The starting design was a 122-residue nanobody (VHH), modelled against a helix, several strands and the adjoining loops of a DUF493 domain-containing protein from Calditrichota. Nothing was measured: all structures and outcomes here were computed predictions.

Target sequence: MYKPEKIMIRLNNFMPNIEYPLQWKYSIIGRSLERIDKAVREVVDREYTLQFSHISSRGTYQSFILLVEVESEEMRESIFYDLKKHRDILHVL

Starting design: QVQLVETGGGLVQAGGSLRLSCAASGNIDRILFNGWYRQAPGKQRELVAAIIDDGNPQYADSVQGRFTISRDNAKNAVYLQMNSLTPEDTAVYFCNALIRLRSGRRPQDVYWGQGTQVTVSS

Predicted complex (target, then binder):
Amino acid sequence: MYKPEKIMIRLNNFMPNIEYPLQWKYSIIGRSLERIDKAVREVVDREYTLQFSHISSRGTYQSFILLVEVESEEMRESIFYDLKKHRDILHVL
Amino acid sequence: QVQLVETGGGLVQAGGSLRLSCAASGNIDRILFNGWYRQAPGKQRELVAAIIDDGNPQYADSVQGRFTISRDNAKNAVYLQMNSLTPEDTAVYFCNALIRLRSGRRPQDVYWGQGTQVTVSS
Repeated sequence: MYKPEKIMIRLNNFMPNIEYPLQWKYSIIGRSLERIDKAVREVVDREYTLQFSHISSRGTYQSFILLVEVESEEMRESIFYDLKKHRDILHVL
Repeated sequence: QVQLVETGGGLVQAGGSLRLSCAASGNIDRILFNGWYRQAPGKQRELVAAIIDDGNPQYADSVQGRFTISRDNAKNAVYLQMNSLTPEDTAVYFCNALIRLRSGRRPQDVYWGQGTQVTVSS
């Protein structure tokens, strides 16, 4: 029996169990593409893509979407945690 | 392998204009993102203009309305038209890009140019 998080993905529409593997998106904020990409390479040991999303109003921060195939909830959460604690990642969702 | 080469920097008086160019060479399939960053002495590097593959530009507030980023996909080049320059625009300007290579073996990689100095005198 499990975690509300599995059920909560798209809960506005009743979401069933998450089936792995699947492509997962992380929203990442940092100071430059170079720093963000370096951080992602240190955390993710597989192929990924980054898509530019937004520049902050002062240009100090940029957001990118990280796309990576995750094989389990444990992998998905491990990537999230490792990104969140990385010194070059200012915010991750 | 890709190389980015910036040109167009120099000395200009306040109120003047400059056009920066950044040409990418190599086995390029697609340039997914171009950014222009700048770094003034003693300050952190900041992104001032960005453009993605579909051509929607974005700007930092400090340059909005004065700077225009554009791409020439046939030349694999990105440009920064800088108008109404002030001494606060003095910095080294760096172009970067997120590029997919024709080989198809790697999804994408990040490249930087060496930078070009822009100096705006009062």

Residues were numbered sequentially along each chain, not by an antibody scheme. The binder's Phe33, Leu47, Ala50 and Ile52 gathered around target Phe52, while its Phe33, Leu98 and Val110 covered target Leu33. CDR3 ran beside target Thr49 and Leu50, and framework residues, including Tyr37 and Trp112, added hydrogen bonds. Each candidate was made from the template, the best design up to that point, and compared with it.

The first candidate carried I52L, at a CDR2 isoleucine that rested on target Phe52. Its predicted interface was likely worse than the template's. No reliable pose emerged, so new contacts could not be assigned. Leucine matches isoleucine in size but branches farther out, suggesting that shape mattered here.

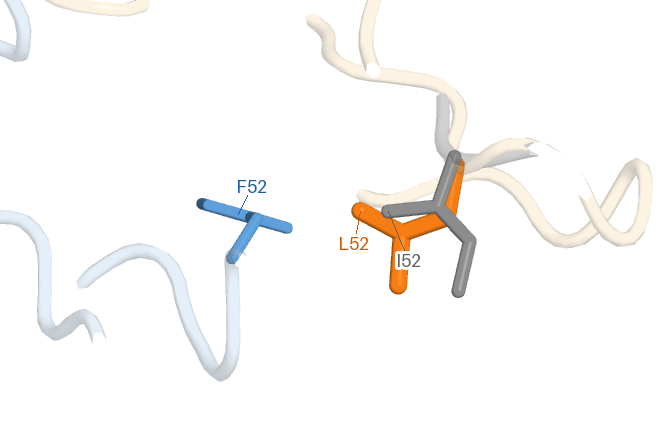
I52L overlaid on the template's pose near target Phe52, with the old side chain gray, the new one orange and the target blue. Dashes in these pictures mark polar contacts in a single prediction; the text goes by what most predictions agree on, which may be fewer bonds.

F33W enlarged a CDR1 ring that touched target Leu33, Phe52 and Phe64. With it in place, the binder was predicted to underperform the template. Its placement was uncertain; the larger indole may have crowded this hydrophobic patch.

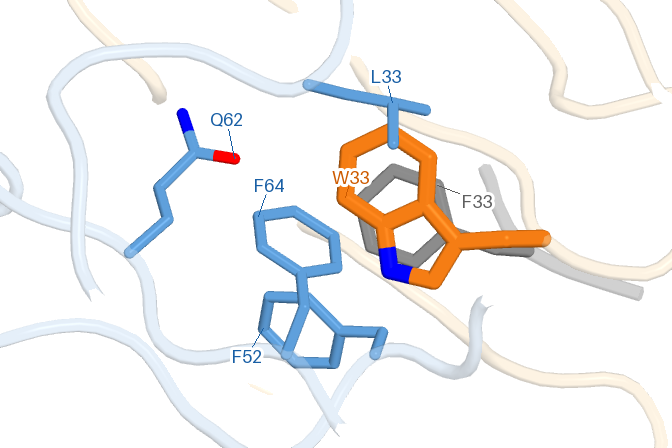
F33W with target Leu33, Phe52, Gln62 and Phe64.

Q108N shortened a CDR3 glutamine that lay against target Thr49 and hydrogen-bonded to the backbone of Leu50. Judged against the template, it diminished predicted binding. The pose was unreliable, perhaps because an amide held closer to the main chain fitted this strand poorly.

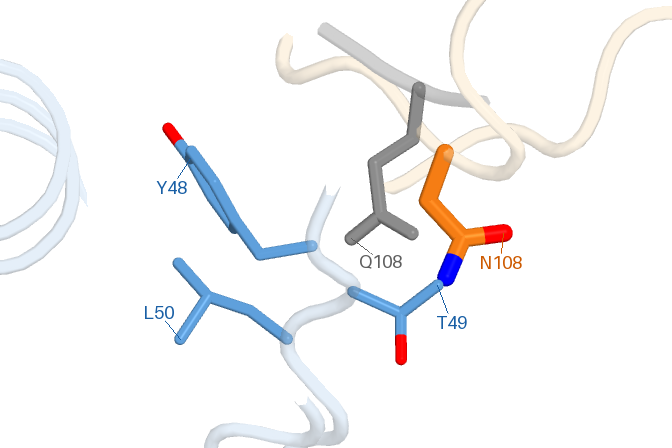
Q108N with target Tyr48, Thr49 and Leu50.

Q108E turned the same glutamine, beside target Thr49 and Leu50, into an acid. The modelled grip was looser than before, with no dependable pose. Since the shape hardly changed, the cost plausibly came from shielding a charge from water.

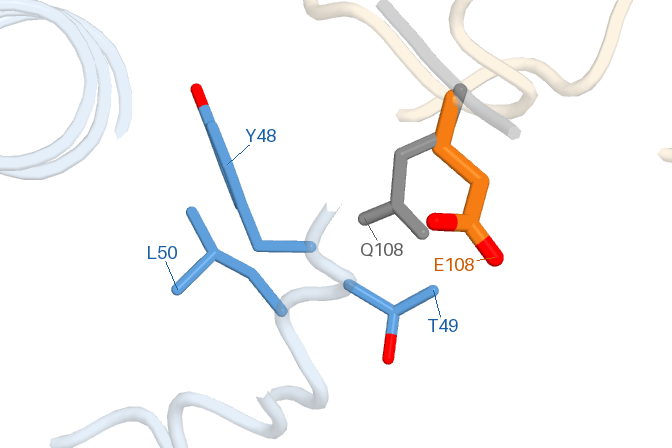
Q108E overlaid on the template's pose, with target Tyr48, Thr49 and Leu50.

D109G removed a CDR3 carboxylate that formed a salt bridge with target Arg41 but also sat near the like charge of target Asp37. The computed interface was likely about equal to that of the template, which was retained. Glycine made no lasting contact, so losing an attraction and a repulsion together may have cancelled out.

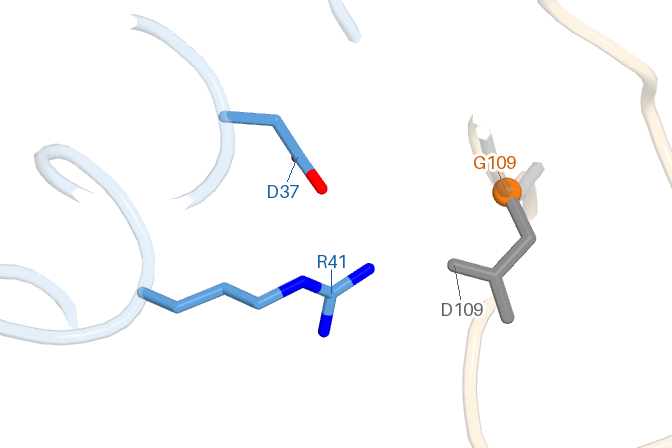
D109G with target Asp37 and Arg41.

Q108Y put an aromatic ring where glutamine met target Thr49 and Leu50. In the prediction, this binder appeared to fall short of the template. It could not be placed with confidence, and the ring may have been too bulky to lie along the strand.

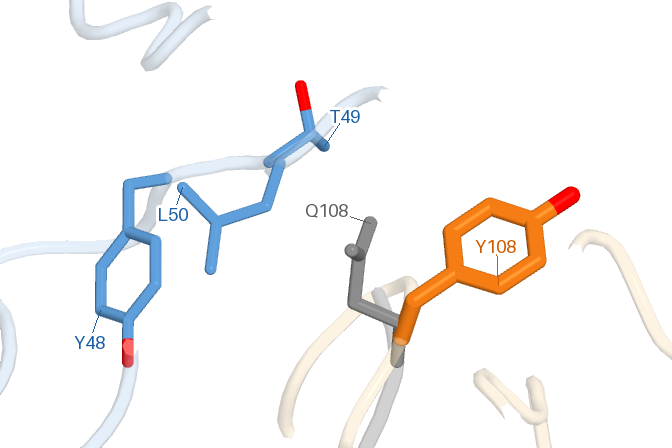
Q108Y overlaid on the template's pose, with target Tyr48, Thr49 and Leu50.

P107S replaced a CDR3 proline that leaned on target Glu47 and Thr49. Relative to the template, it improved predicted binding and was carried forward. Serine only grazed target Glu47, so contacts did not explain the gain. Releasing proline's backbone constraint may have let the loop settle more comfortably.

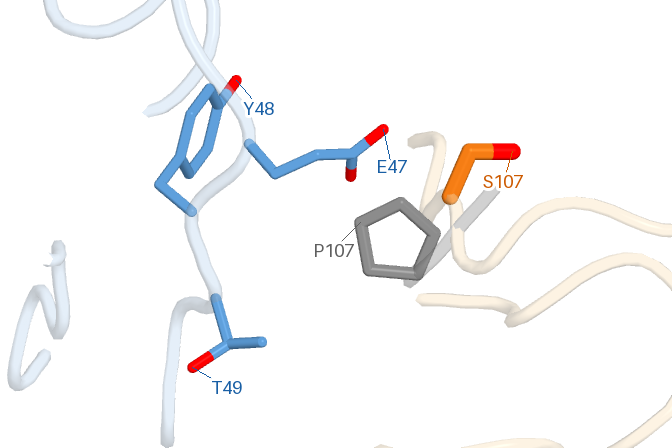
P107S with target Glu47, Tyr48 and Thr49.

I52F placed a ring where the binder's isoleucine touched target Phe52. The predicted grip was far looser than before, and no trustworthy pose was found. Together with the leucine result, this suggested a need for isoleucine's compact, beta-branched shape beyond hydrophobicity alone.

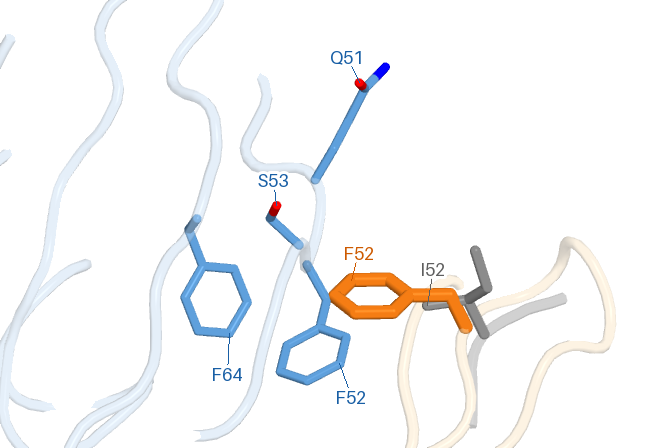
I52F overlaid on the template's pose, with target Gln51, Phe52, Ser53 and Phe64.

L98I moved the branch point of a CDR3 side chain that contacted target Leu33 and Leu50. The modelled interface was likely better than the template's, and the mutation was kept. Isoleucine held both contacts and also reached target Phe64, probably filling the hydrophobic patch more closely.

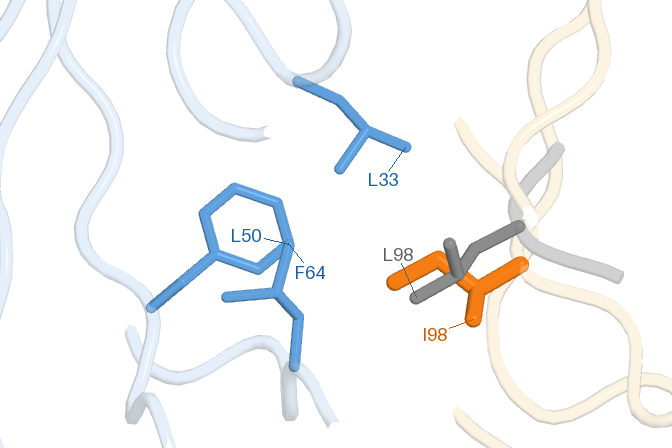
L98I with target Leu33, Leu50 and Phe64.

R106L exchanged a CDR3 arginine, which only brushed target Glu47, for a hydrophobic residue. With this mutation, the binder was expected to underperform the template by a wide margin. No reliable pose remained, and so slight an original contact did not explain so large a loss.

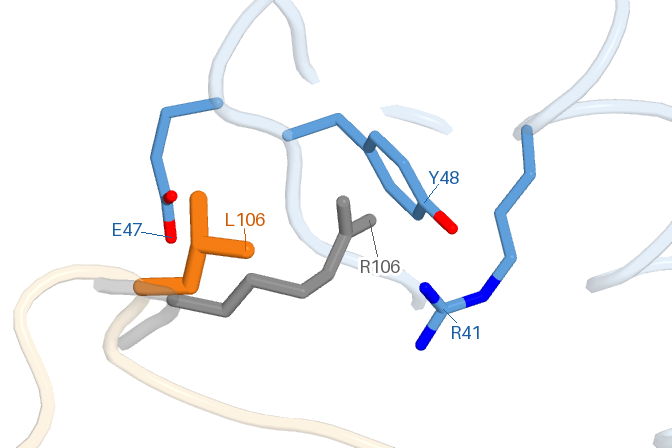
R106L overlaid on the template's pose, with target Arg41, Glu47 and Tyr48.

Q108F set a nonpolar ring in place of the glutamine beside target Thr49 and Leu50. Compared with the template, it greatly diminished predicted binding. As with tyrosine, the pose was unresolved, and bulk was a plausible cause.

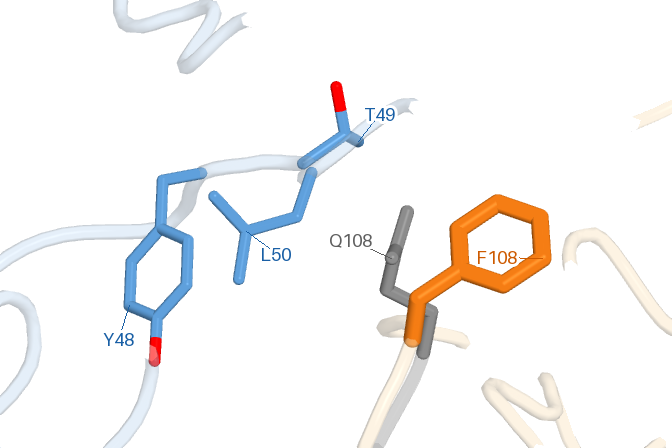
Q108F overlaid on the template's pose, with target Tyr48, Thr49 and Leu50.

D109N neutralized the binder's aspartate near target Asp37 and Arg41. The computed grip was looser than before. A hydrogen bond to target Arg41 replaced the salt bridge, but glycine had given up that bridge without penalty, so the lost charge alone did not explain the result.

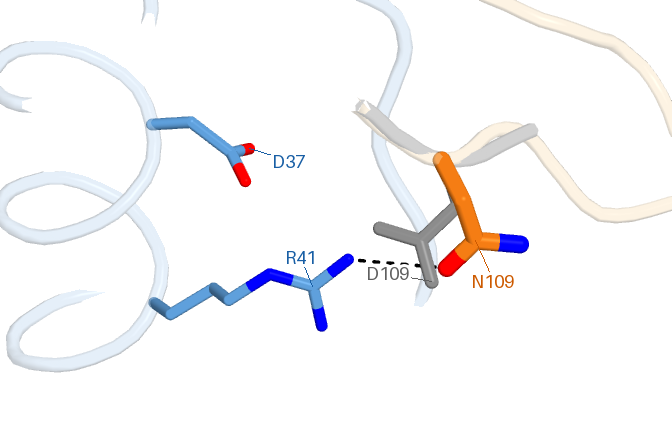
D109N with target Asp37 and Arg41.

F33I substituted an aliphatic side chain for the ring that, in this template, sat on target Leu33 and Phe52. The predicted interface was likely far worse than the template's. The binder had no clear placement; isoleucine presumably lacked the reach and flat face to span both residues.

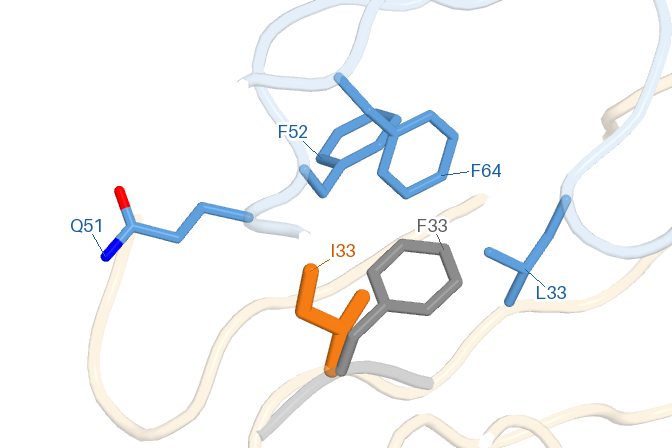
F33I overlaid on the template's pose, with target Leu33, Gln51, Phe52 and Phe64.

F33G removed that same side chain from its place against target Leu33 and Phe52. The modelled binder appeared to fall far behind the template, again without a dependable pose. Glycine probably left the patch uncovered and may also have made CDR1 more mobile.

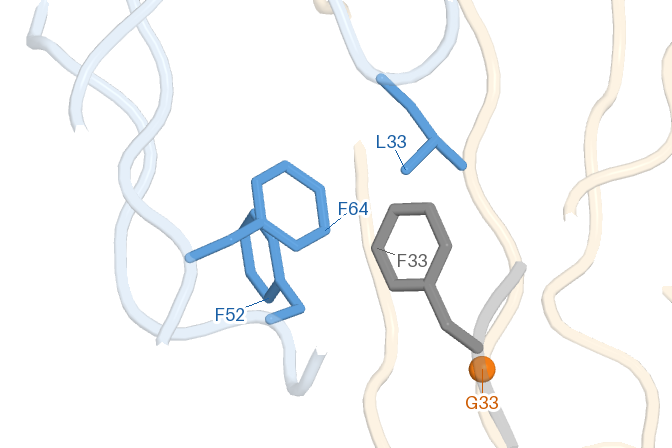
F33G overlaid on the template's pose, with target Leu33, Phe52 and Phe64.

R106E reversed the charge of the arginine that lightly touched target Glu47. Judged against the template, it sharply reduced predicted binding and left the pose uncertain. Repulsion from target Glu47 was possible, but neutral leucine had also fared badly, suggesting that arginine itself contributed through loop shape or longer-range attraction.

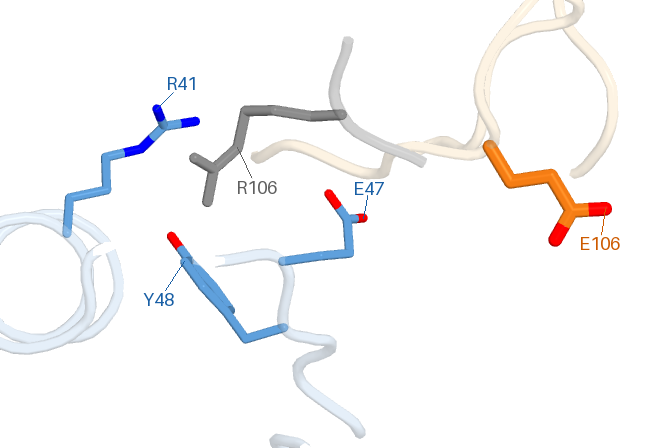
R106E overlaid on the template's pose, with target Arg41, Glu47 and Tyr48.

D109E lengthened the acid that paired with target Arg41 near Asp37. The predicted grip was neither appreciably tighter nor looser, and the template stayed. Glutamate made only glancing contact with target Arg41, further evidence that the salt bridge offered little net benefit.

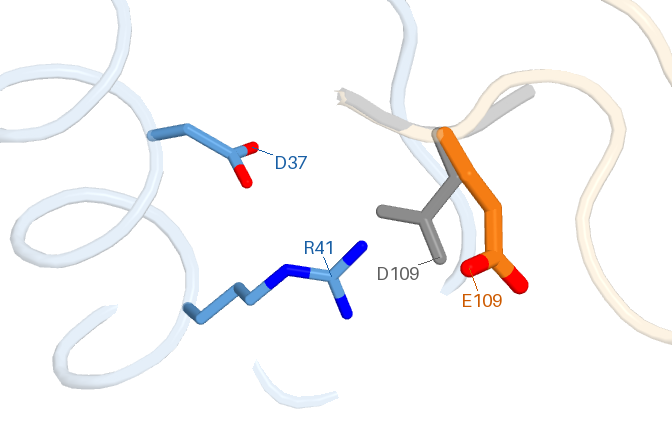
D109E with target Asp37 and Arg41.

N96T changed an asparagine at the base of CDR3 that skimmed target Leu33 and Glu34. The computed interface was likely better, and this candidate became the template. Threonine scarcely met target Leu33, and binder Ile98 lost its contact with target Phe64, so contacts did not account for the gain. Threonine's preference for strands may have steadied the base of the loop.

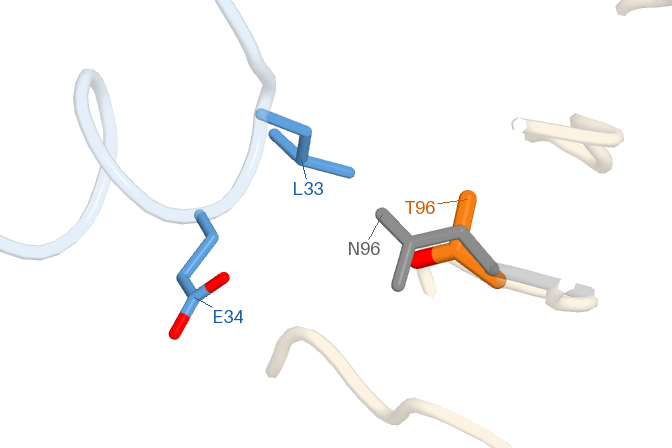
N96T with target Leu33 and Glu34.

Q108T introduced a short, beta-branched residue where glutamine touched target Thr49 and bonded to the Leu50 backbone. With it in place, the binder was predicted to outbind the template, and the mutation was adopted. Threonine kept both interactions and added a hydrogen bond between its backbone and that of target Tyr48. It probably favored an extended conformation suited to pairing along the strand.

Elsewhere, binder Tyr37 and Thr96 settled onto target Leu33, binder Ile98 regained target Phe64, and binder Arg106 no longer sat near the like charge of target Arg41. Hydrogen bonds from binder Gln44 to target Arg31 and from binder Leu47 to target Gly59 were lost.

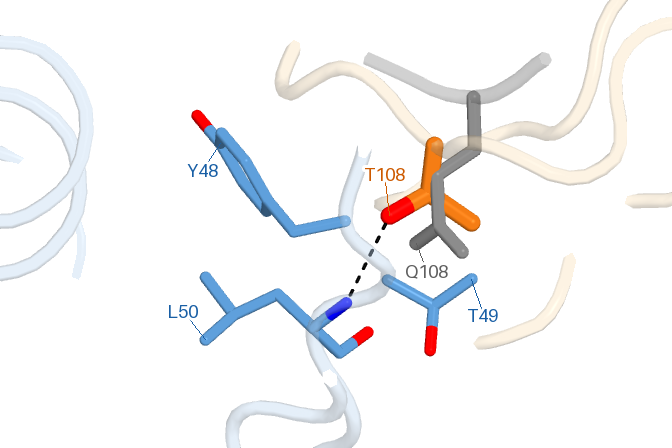
Q108T with target Tyr48, Thr49 and Leu50.

Q58I replaced a CDR2 glutamine that lay on target Phe52 and Ile55 and hydrogen-bonded to the target backbone at Ser53 and Ile55. Against the template, it diminished predicted binding. Isoleucine, whose side chain cannot hydrogen-bond, kept only the packing on target Ile55. Binder Leu47 and Ala50 left target Phe52, and binder Asp61 lost its backbone bond to target Ser57. New contacts from binder Gln44 to target Arg35 and binder Arg45 to target Glu34 apparently did not compensate, suggesting that glutamine anchored this side of the interface.

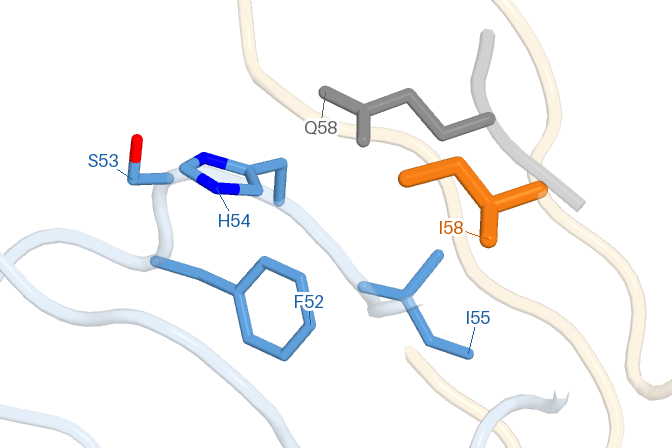
Q58I with target Phe52, Ser53, His54 and Ile55.

The best design overall carried N96T/L98I/P107S/Q108T. It was predicted to bind far better than the starting design, and its interface was modelled with confidence.

Final design: QVQLVETGGGLVQAGGSLRLSCAASGNIDRILFNGWYRQAPGKQRELVAAIIDDGNPQYADSVQGRFTISRDNAKNAVYLQMNSLTPEDTAVYFCTAIIRLRSGRRSTDVYWGQGTQVTVSS

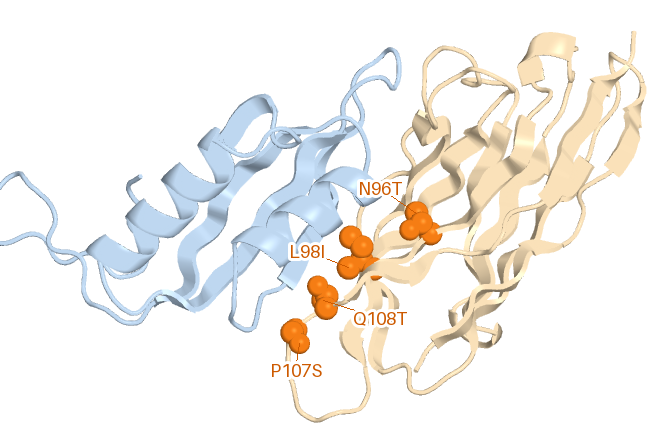
The final complex, with the target pale blue, the binder pale orange and the side chains of N96T/L98I/P107S/Q108T as orange spheres.

The predictions favored a binder that closely fitted the target's hydrophobic Leu33, Leu50, Phe52 and Phe64. On the binder, that meant phenylalanine at 33, isoleucine at 52 and 98, and threonine at 96, supported by the unvaried Tyr37, Leu47, Ala50, Val110 and Trp112. They also favored hydrogen bonds to the target backbone flanking that patch, supplied by binder Gln58 and a compact Thr108. Within CDR3, serine was preferred to proline at 107, and Arg106 was worth keeping despite its sparse contacts. Position 109 accepted aspartate, glutamate or glycine, though asparagine fared worse. The binder changes to avoid, by these predictions, were enlarging or shrinking Phe33, leucine or phenylalanine at 52, isoleucine at 58, leucine or glutamate at 106, and asparagine, glutamate or an aromatic ring at 108.